The target was a YARHG domain-containing protein from Acinetobacter.

Target sequence: MVLKSIAISSLVLAGFGSAYAADAQCDKLQQQKALIHAAHGYCFKDEDAKKKYGNSDCHTKKPKFSGPEAKRLAQIEEKEKELNCPKKDL

Starting nanobody, numbered sequentially: QVQLQESGGGLVQAGGSLRLSCAASGTGSSIIMAGWYRQAPGKERELVASIIRAGRTDYADSVKGRFTISRDNAKNTVYLQMNSLKPEDTAVYYCAVVDLYSTNPESEFDYWGQGTQVTVSS

Modelled complex:
Amino acid sequence: MVLKSIAISSLVLAGFGSAYAADAQCDKLQQQKALIHAAHGYCFKDEDAKKKYGNSDCHTKKPKFSGPEAKRLAQIEEKEKELNCPKKDL
Amino acid sequence: QVQLQESGGGLVQAGGSLRLSCAASGTGSSIIMAGWYRQAPGKERELVASIIRAGRTDYADSVKGRFTISRDNAKNTVYLQMNSLKPEDTAVYYCAVVDLYSTNPESEFDYWGQGTQVTVSS
């Protein structure tokens, strides 16, 4: 007598969720960094960011950020290092 | 936390106009991007319009020239003016925002409203 017990629930995906979350988190961090720069007339180099957030009236490659924005950008960069996010210039 | 409340939906005849509003509460000026999405029955949700804090707007090709997104920072409200409405515009419309401080990795937009129904009759 052969009884097939398919115990698919025994596959623990804890590690997979972490790896997937890291890739999506890198994309999110890049988005937030790009949006903060766009708010200050930054001239994007990256073609995807230029298409999504840029404009022809951009005027700086060295924007001045507010205190809260600068703090957030520092947090983003630290998290990017922690997650080993791909380096991608704006 | 940001909470979003849409209003202004309803039934309108083709060629008519509606103005959707999305009032945000919880965090005043931390919203750096806002958008309107729509989803018709049996279709995927699609981005209709977006606006960033610097003022740049973007529109889906299907609504360009008919829809205008805007924001009122004093009221912390985002609007979608919809003119020359067509039956194809019938959908549930969702407001969505990107918050400066959110670290949620699961979506391009961090917070979503509950949706408001727009129905365009022929």

The structures and binding effects described here were predicted, not measured.

The first variant changed the binder's I to T at position 32 in CDR1 and R to K at position 56 in CDR2. Neither old residue had assignable contacts, because the starting design could not be placed reliably on the target. In silico, the pair did not alter affinity. The pose remained uncertain, and the starting design stayed the reference, the best design so far.

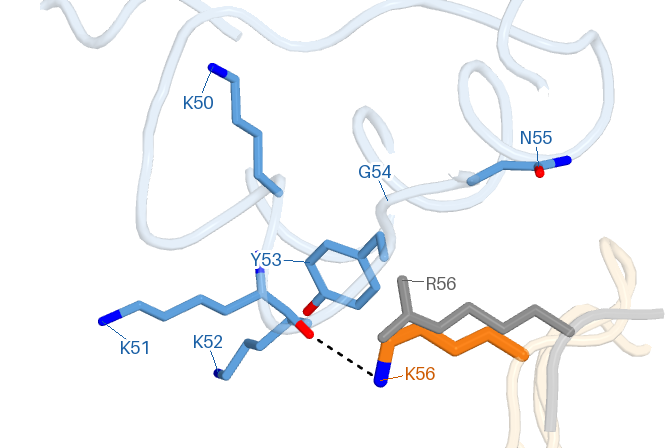
R to K at position 56 near target K50 through N55, with the old side chain gray, the new one orange and target residues blue. Throughout, dashed lines are the polar contacts of just the one model drawn; the text counts only contacts that most of the models share.

Next came R to N at position 53 in CDR2, where the arginine's contacts were likewise unknown. Predicted binding moved upward, and this variant became the reference. The asparagine made no consistent contact with the target, so the contacts did not explain the gain.

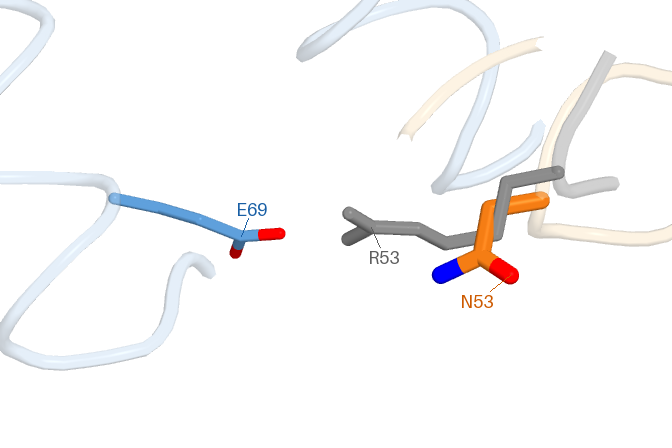
R to N at position 53, with target E69.

P to Y at position 105 in CDR3 replaced a proline lying against target A24 and Q25. The substitution strengthened modelled binding and was carried forward. The tyrosine packed against target Q25, K28, L29 and K79 and hydrogen-bonded to R72, probably because its long ring and hydroxyl reached surfaces that proline could not. CDR2 shifted too: binder R56 gained hydrogen bonds to the backbone of target K51 and K52, A54 moved from target A39 to A38, and I52 left both alanines.

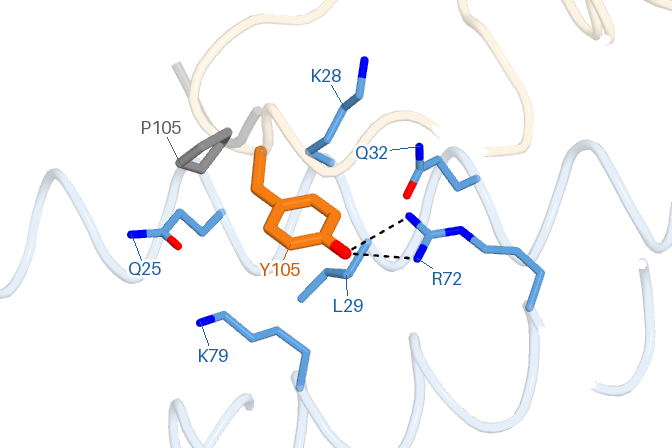
P to Y at position 105, the old binder overlaid on the new pose, with target Q25, K28, L29, Q32, R72 and K79.

D to E at position 110 lengthened a CDR3 side chain that formed a salt bridge with target K28. This variant was expected to bind far less strongly, and it no longer had a dependable pose. Since the charge was unchanged, the salt bridge may have depended on aspartate's shorter reach.

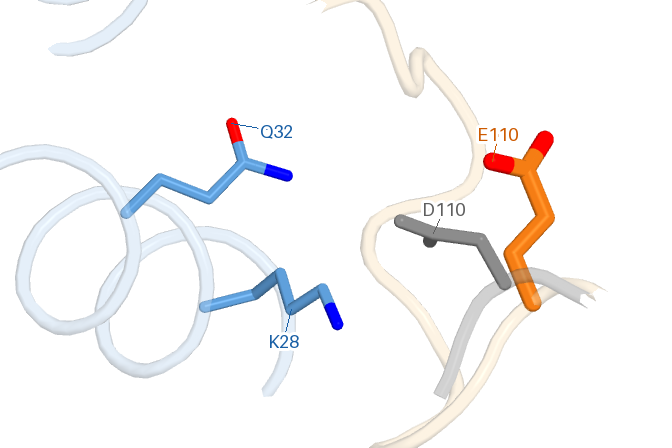
D to E at position 110, with target K28 and Q32.

I to L at position 52 altered a CDR2 residue nestled against target L35 and Y53. In silico, it lowered affinity sharply. Leucine kept Y53 but lost L35, which binder V98 now touched. Binder A54 also left target A38, and R56 lost its hydrogen bond to target G54. Moving the side chain's branch point apparently spoiled a close fit.

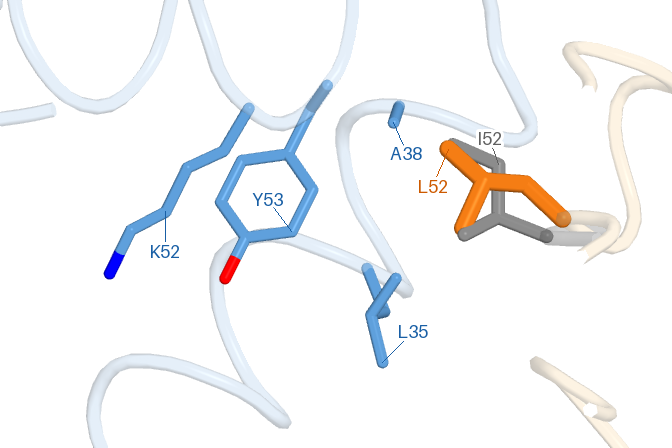
I to L at position 52, with target L35, A38, K52 and Y53.

R to T at position 56 removed an arginine that hydrogen-bonded to the backbone of target K51, K52 and G54 and lay along K52 and Y53. The direction of predicted binding was downward. Threonine only packed on Y53 and bonded to its backbone. It was probably too short to replace arginine, which can donate hydrogen bonds to several carbonyls at once.

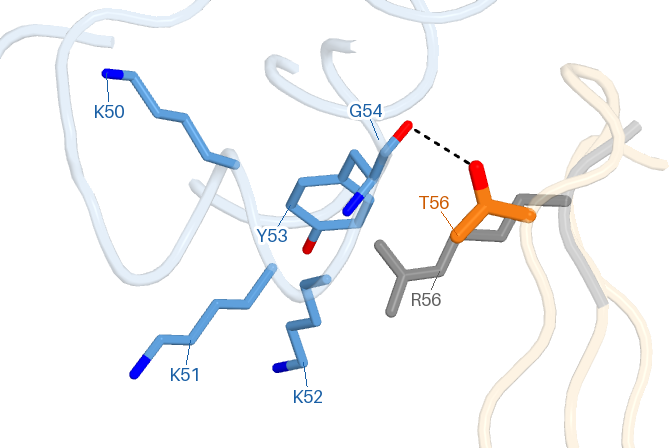
R to T at position 56, with target K50 through G54.

L to E at position 100 changed a CDR3 leucine that rested on target I36 and R72 and bonded to R72 through its backbone. This greatly weakened computed binding, and the pose became uncertain. Although glutamate could in principle pair with R72, placing a charge against the nonpolar I36 was likely costly.

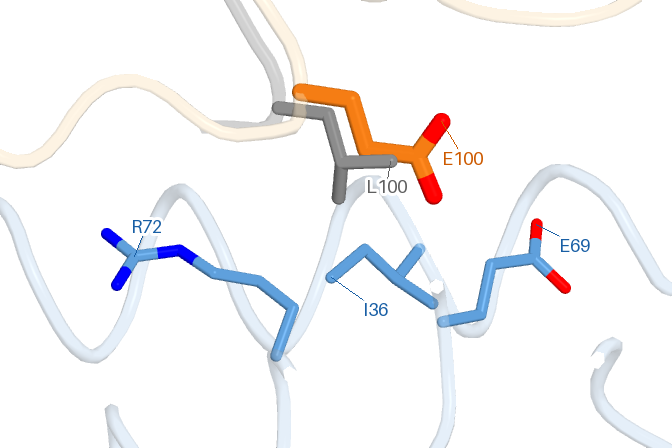
L to E at position 100, the variant overlaid on the earlier pose, with target I36, E69 and R72.

With Y to S at position 101, CDR3 gave up a ring that only grazed target P68 and R72. The variant was predicted to bind about as strongly, and the reference stood. Serine brushed R72, binder L100 gained contact with target P68 and E69, and binder D99 lost its backbone hydrogen bond to target Q32. The ring seemed dispensable.

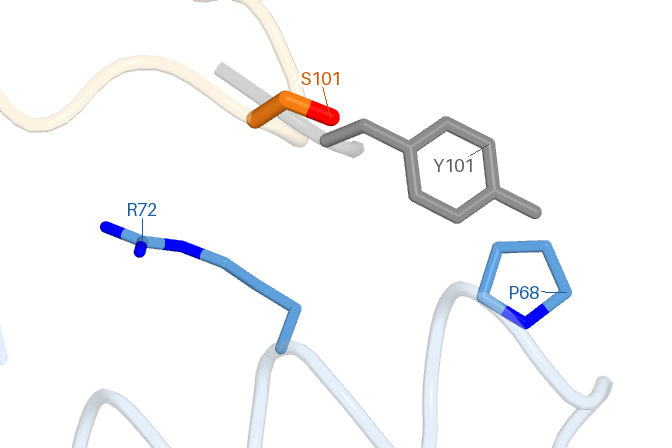
Y to S at position 101, with target P68 and R72.

Y to H at position 101 replaced the same lightly touching tyrosine. In silico, affinity was essentially unchanged, and tyrosine stayed. Histidine skimmed the same two target residues, and the D99 bond was again lost, suggesting that neither this side chain nor that bond was decisive.

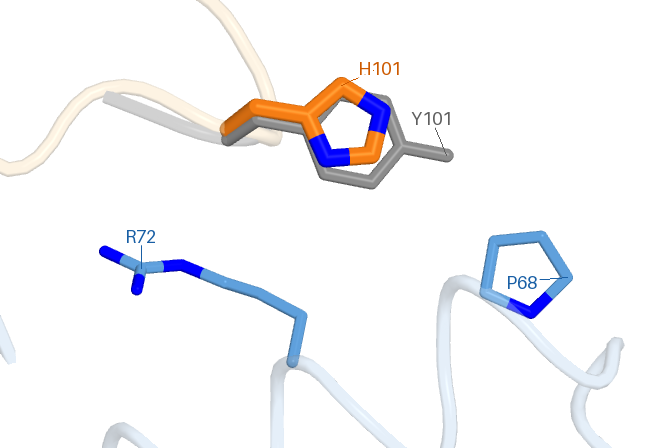
Y to H at position 101, with target P68 and R72.

T to E at position 103 changed a CDR3 residue at the fringe of target R72. Predicted binding moved in neither direction, and the substitution was not kept. Glutamate stayed just as peripheral and formed no salt bridge, so the nearby opposite charge apparently offered little.

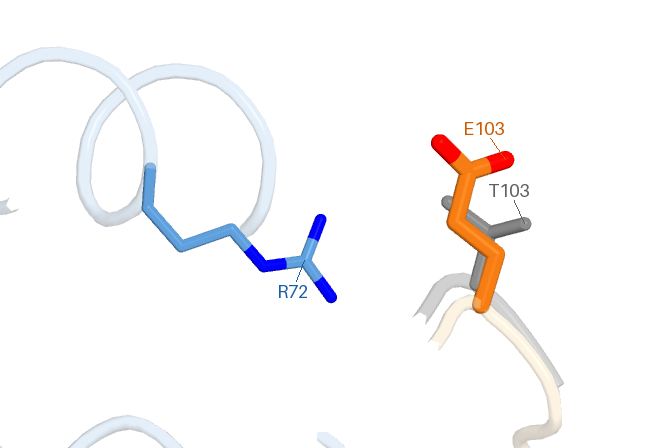
T to E at position 103, with target R72.

N to S at position 104 shortened the next residue, which scarcely met target K28. This left modelled binding about as it was, and asparagine remained. Serine's contact was equally faint, as would fit a position contributing little.

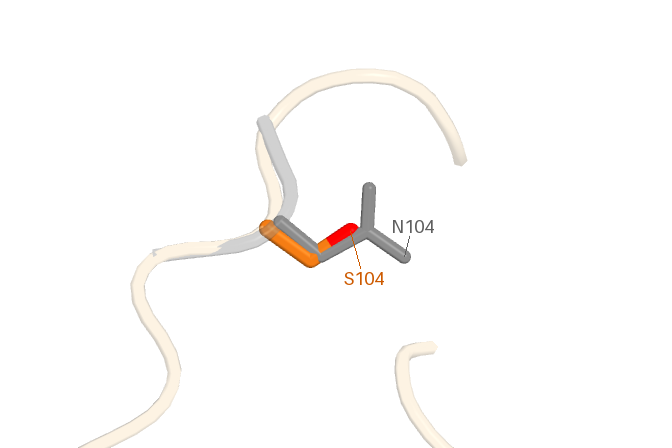
N to S at position 104, with no target residue near enough to draw.

I to F at position 52 returned to the isoleucine touching target L35 and Y53. The variant was expected to bind much less strongly. Phenylalanine reached L35, A38 and A39 but lost Y53. Among other shifts, binder R56 traded its bonds to the backbone of target K51 and K52 for one to Y53. Both replacements at position 52 thus lost one of isoleucine's partners and disturbed R56, suggesting that shape mattered beyond hydrophobicity.

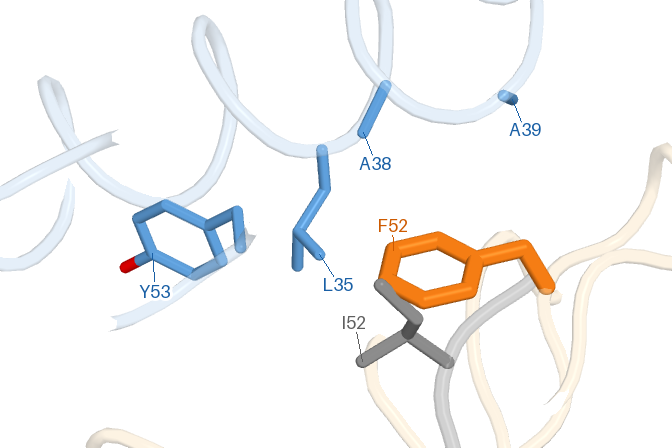
I to F at position 52, with target L35, A38, A39 and Y53.

The next variant combined D to S at position 99 with Y to E at position 105. The aspartate's backbone had bonded to target Q32, while the tyrosine had engaged Q25, K28, L29, R72 and K79. In silico, the pair lowered affinity steeply. Serine hardly touched Q32, and glutamate retained only L29 and K79. Losing the ring was a plausible cause, but the two effects could not be separated.

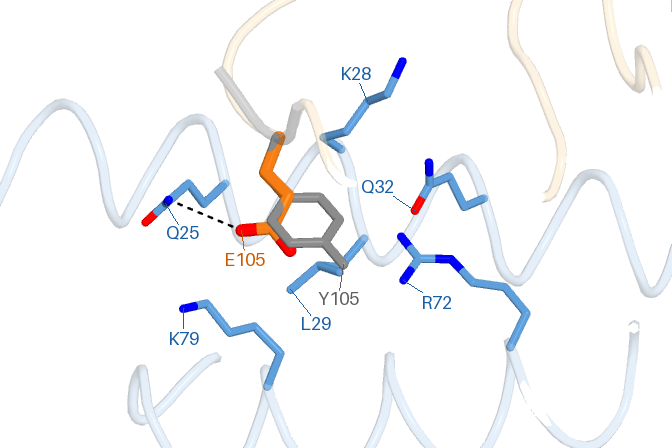
Y to E at position 105, with target Q25, K28, L29, Q32, R72 and K79.

I to L at position 32 reshaped a CDR1 residue packed against target L35. The predicted direction was upward, and the variant became the reference. Leucine kept L35 and added I36, probably because branching farther from the backbone let it cover more of this nonpolar helix face.

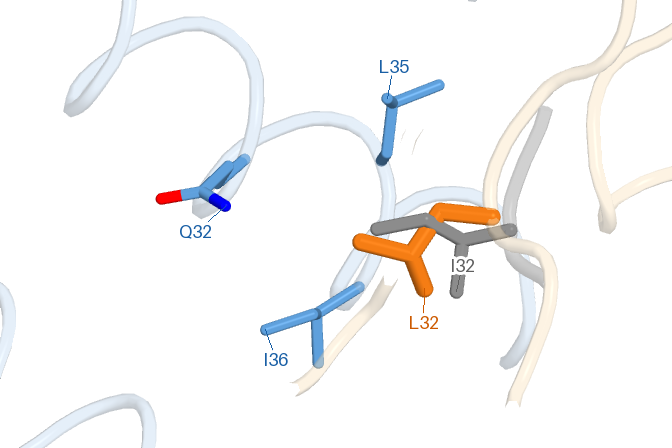
I to L at position 32, with target Q32, L35 and I36.

M to K at position 33 in CDR1 came together with A to G at position 54 in CDR2. The methionine had rested on target L35 and the alanine on A38. Together they strengthened computed binding, and both were carried forward. Lysine still packed on L35, presumably through its hydrocarbon stem, while glycine lightly touched target A38, A39 and N55. This comparison alone could not apportion the gain.

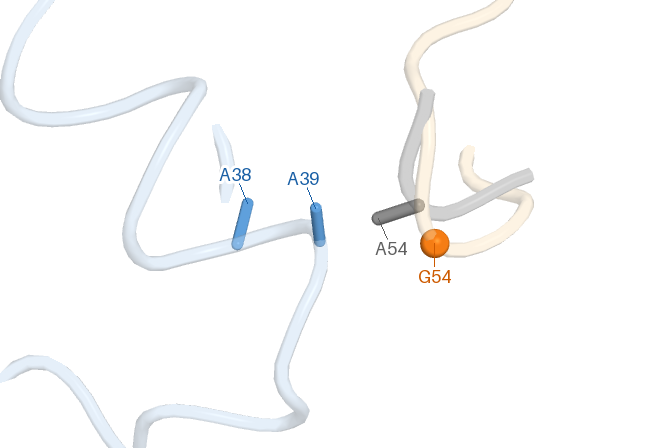
A to G at position 54, with target A38 and A39.

S to W at position 102 enlarged a CDR3 residue whose backbone hydrogen-bonded to target Q32 and R72. The variant was predicted to bind less strongly. Tryptophan made only glancing contact with both, binder Y105 lost its bond to R72, and R56 lost those to the backbone of target K50 and G54. The bulky ring probably displaced the loop.

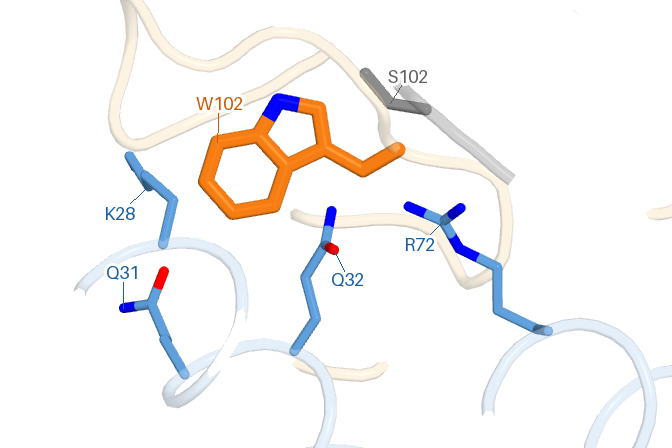
S to W at position 102, with target K28, Q31, Q32 and R72.

L to P at position 100 revisited the leucine on target I36 and R72. In silico, affinity hardly changed, and leucine was retained. Proline packed on Q32 and I36 and preserved the backbone bond to R72. Elsewhere, binder K33 gained a hydrogen bond to target Q31, R56 rearranged its bonds, and E108 lost one to target K28. Unlike glutamate, proline kept a nonpolar surface against I36, which may explain the tolerance.

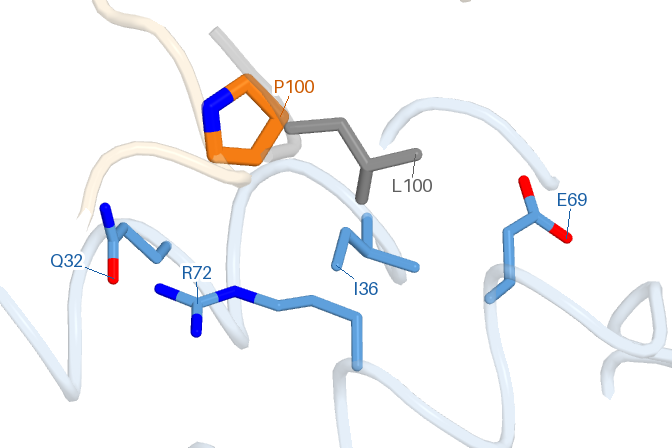
L to P at position 100, with target Q32, I36, E69 and R72.

G to F at position 54 put a ring where the binder had only skirted target A38, A39 and N55. Predicted binding showed no clear movement, so glycine stayed. Phenylalanine packed against target G41, N55, D57, C58 and H59, and its backbone bonded to N55. Why this wider contact brought no gain was unclear.

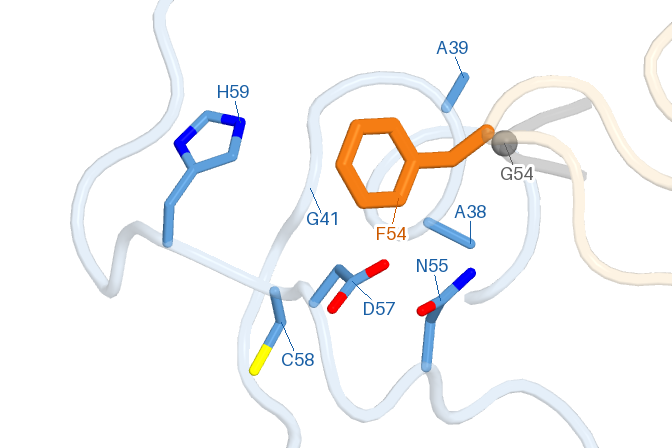
G to F at position 54, with target A38, A39, G41, N55, D57, C58 and H59.

G to A at position 54 restored the original residue in place of that lightly touching glycine, with binder K33 still present. This weakened modelled binding. Alanine packed only on target A38. The reversal showed that glycine helped in this background, though simple crowding could not explain why, since phenylalanine was tolerated. Perhaps phenylalanine's new contacts repaid a cost of losing glycine that alanine's could not.

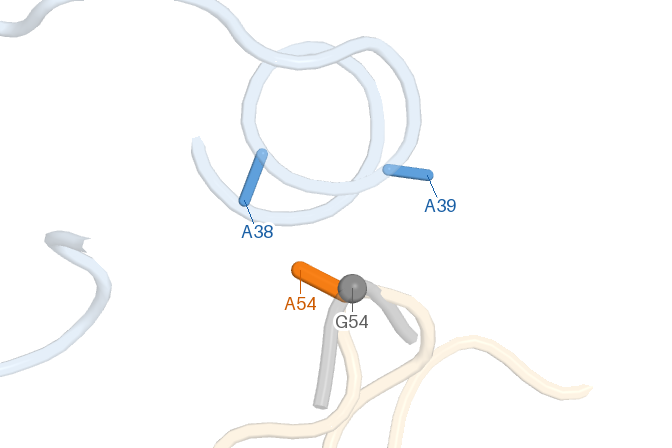
G to A at position 54, with target A38 and A39.

The best design carried I to L at position 32, M to K at 33, R to N at 53, A to G at 54 and P to Y at 105. It was predicted to bind far better than the start, with a confidently modelled interface.

Final sequence: QVQLQESGGGLVQAGGSLRLSCAASGTGSSILKAGWYRQAPGKERELVASIINGGRTDYADSVKGRFTISRDNAKNTVYLQMNSLKPEDTAVYYCAVVDLYSTNYESEFDYWGQGTQVTVSS

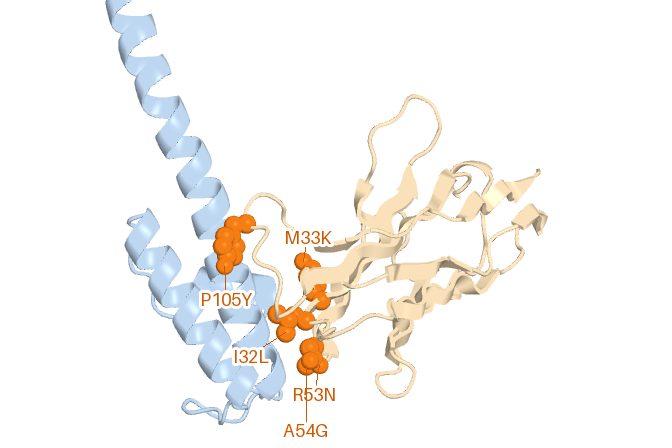
The final complex, with the target pale blue, the binder pale orange and side chains differing from the start shown as orange spheres.

Overall, the predictions favored nonpolar cover for target L35 and I36: leucine at binder position 32, isoleucine at 52, and leucine or proline at 100, with K33 and V98 also against L35. They favored arginine at 56 for the backbone of target K50, K51, K52 and G54, tyrosine at 105 for the surface formed by Q25, K28, L29, R72 and K79, and aspartate at 110 for K28. Serine at 102 suited the backbone bonds to target Q32 and R72. Asparagine was preferred to arginine at 53, and glycine or phenylalanine to alanine at 54, while positions 101, 103 and 104 tolerated the substitutions tried. The predictions argued against leucine or phenylalanine at 52, threonine at 56, tryptophan at 102, glutamate at 100 or 110, and serine at 99 combined with glutamate at 105.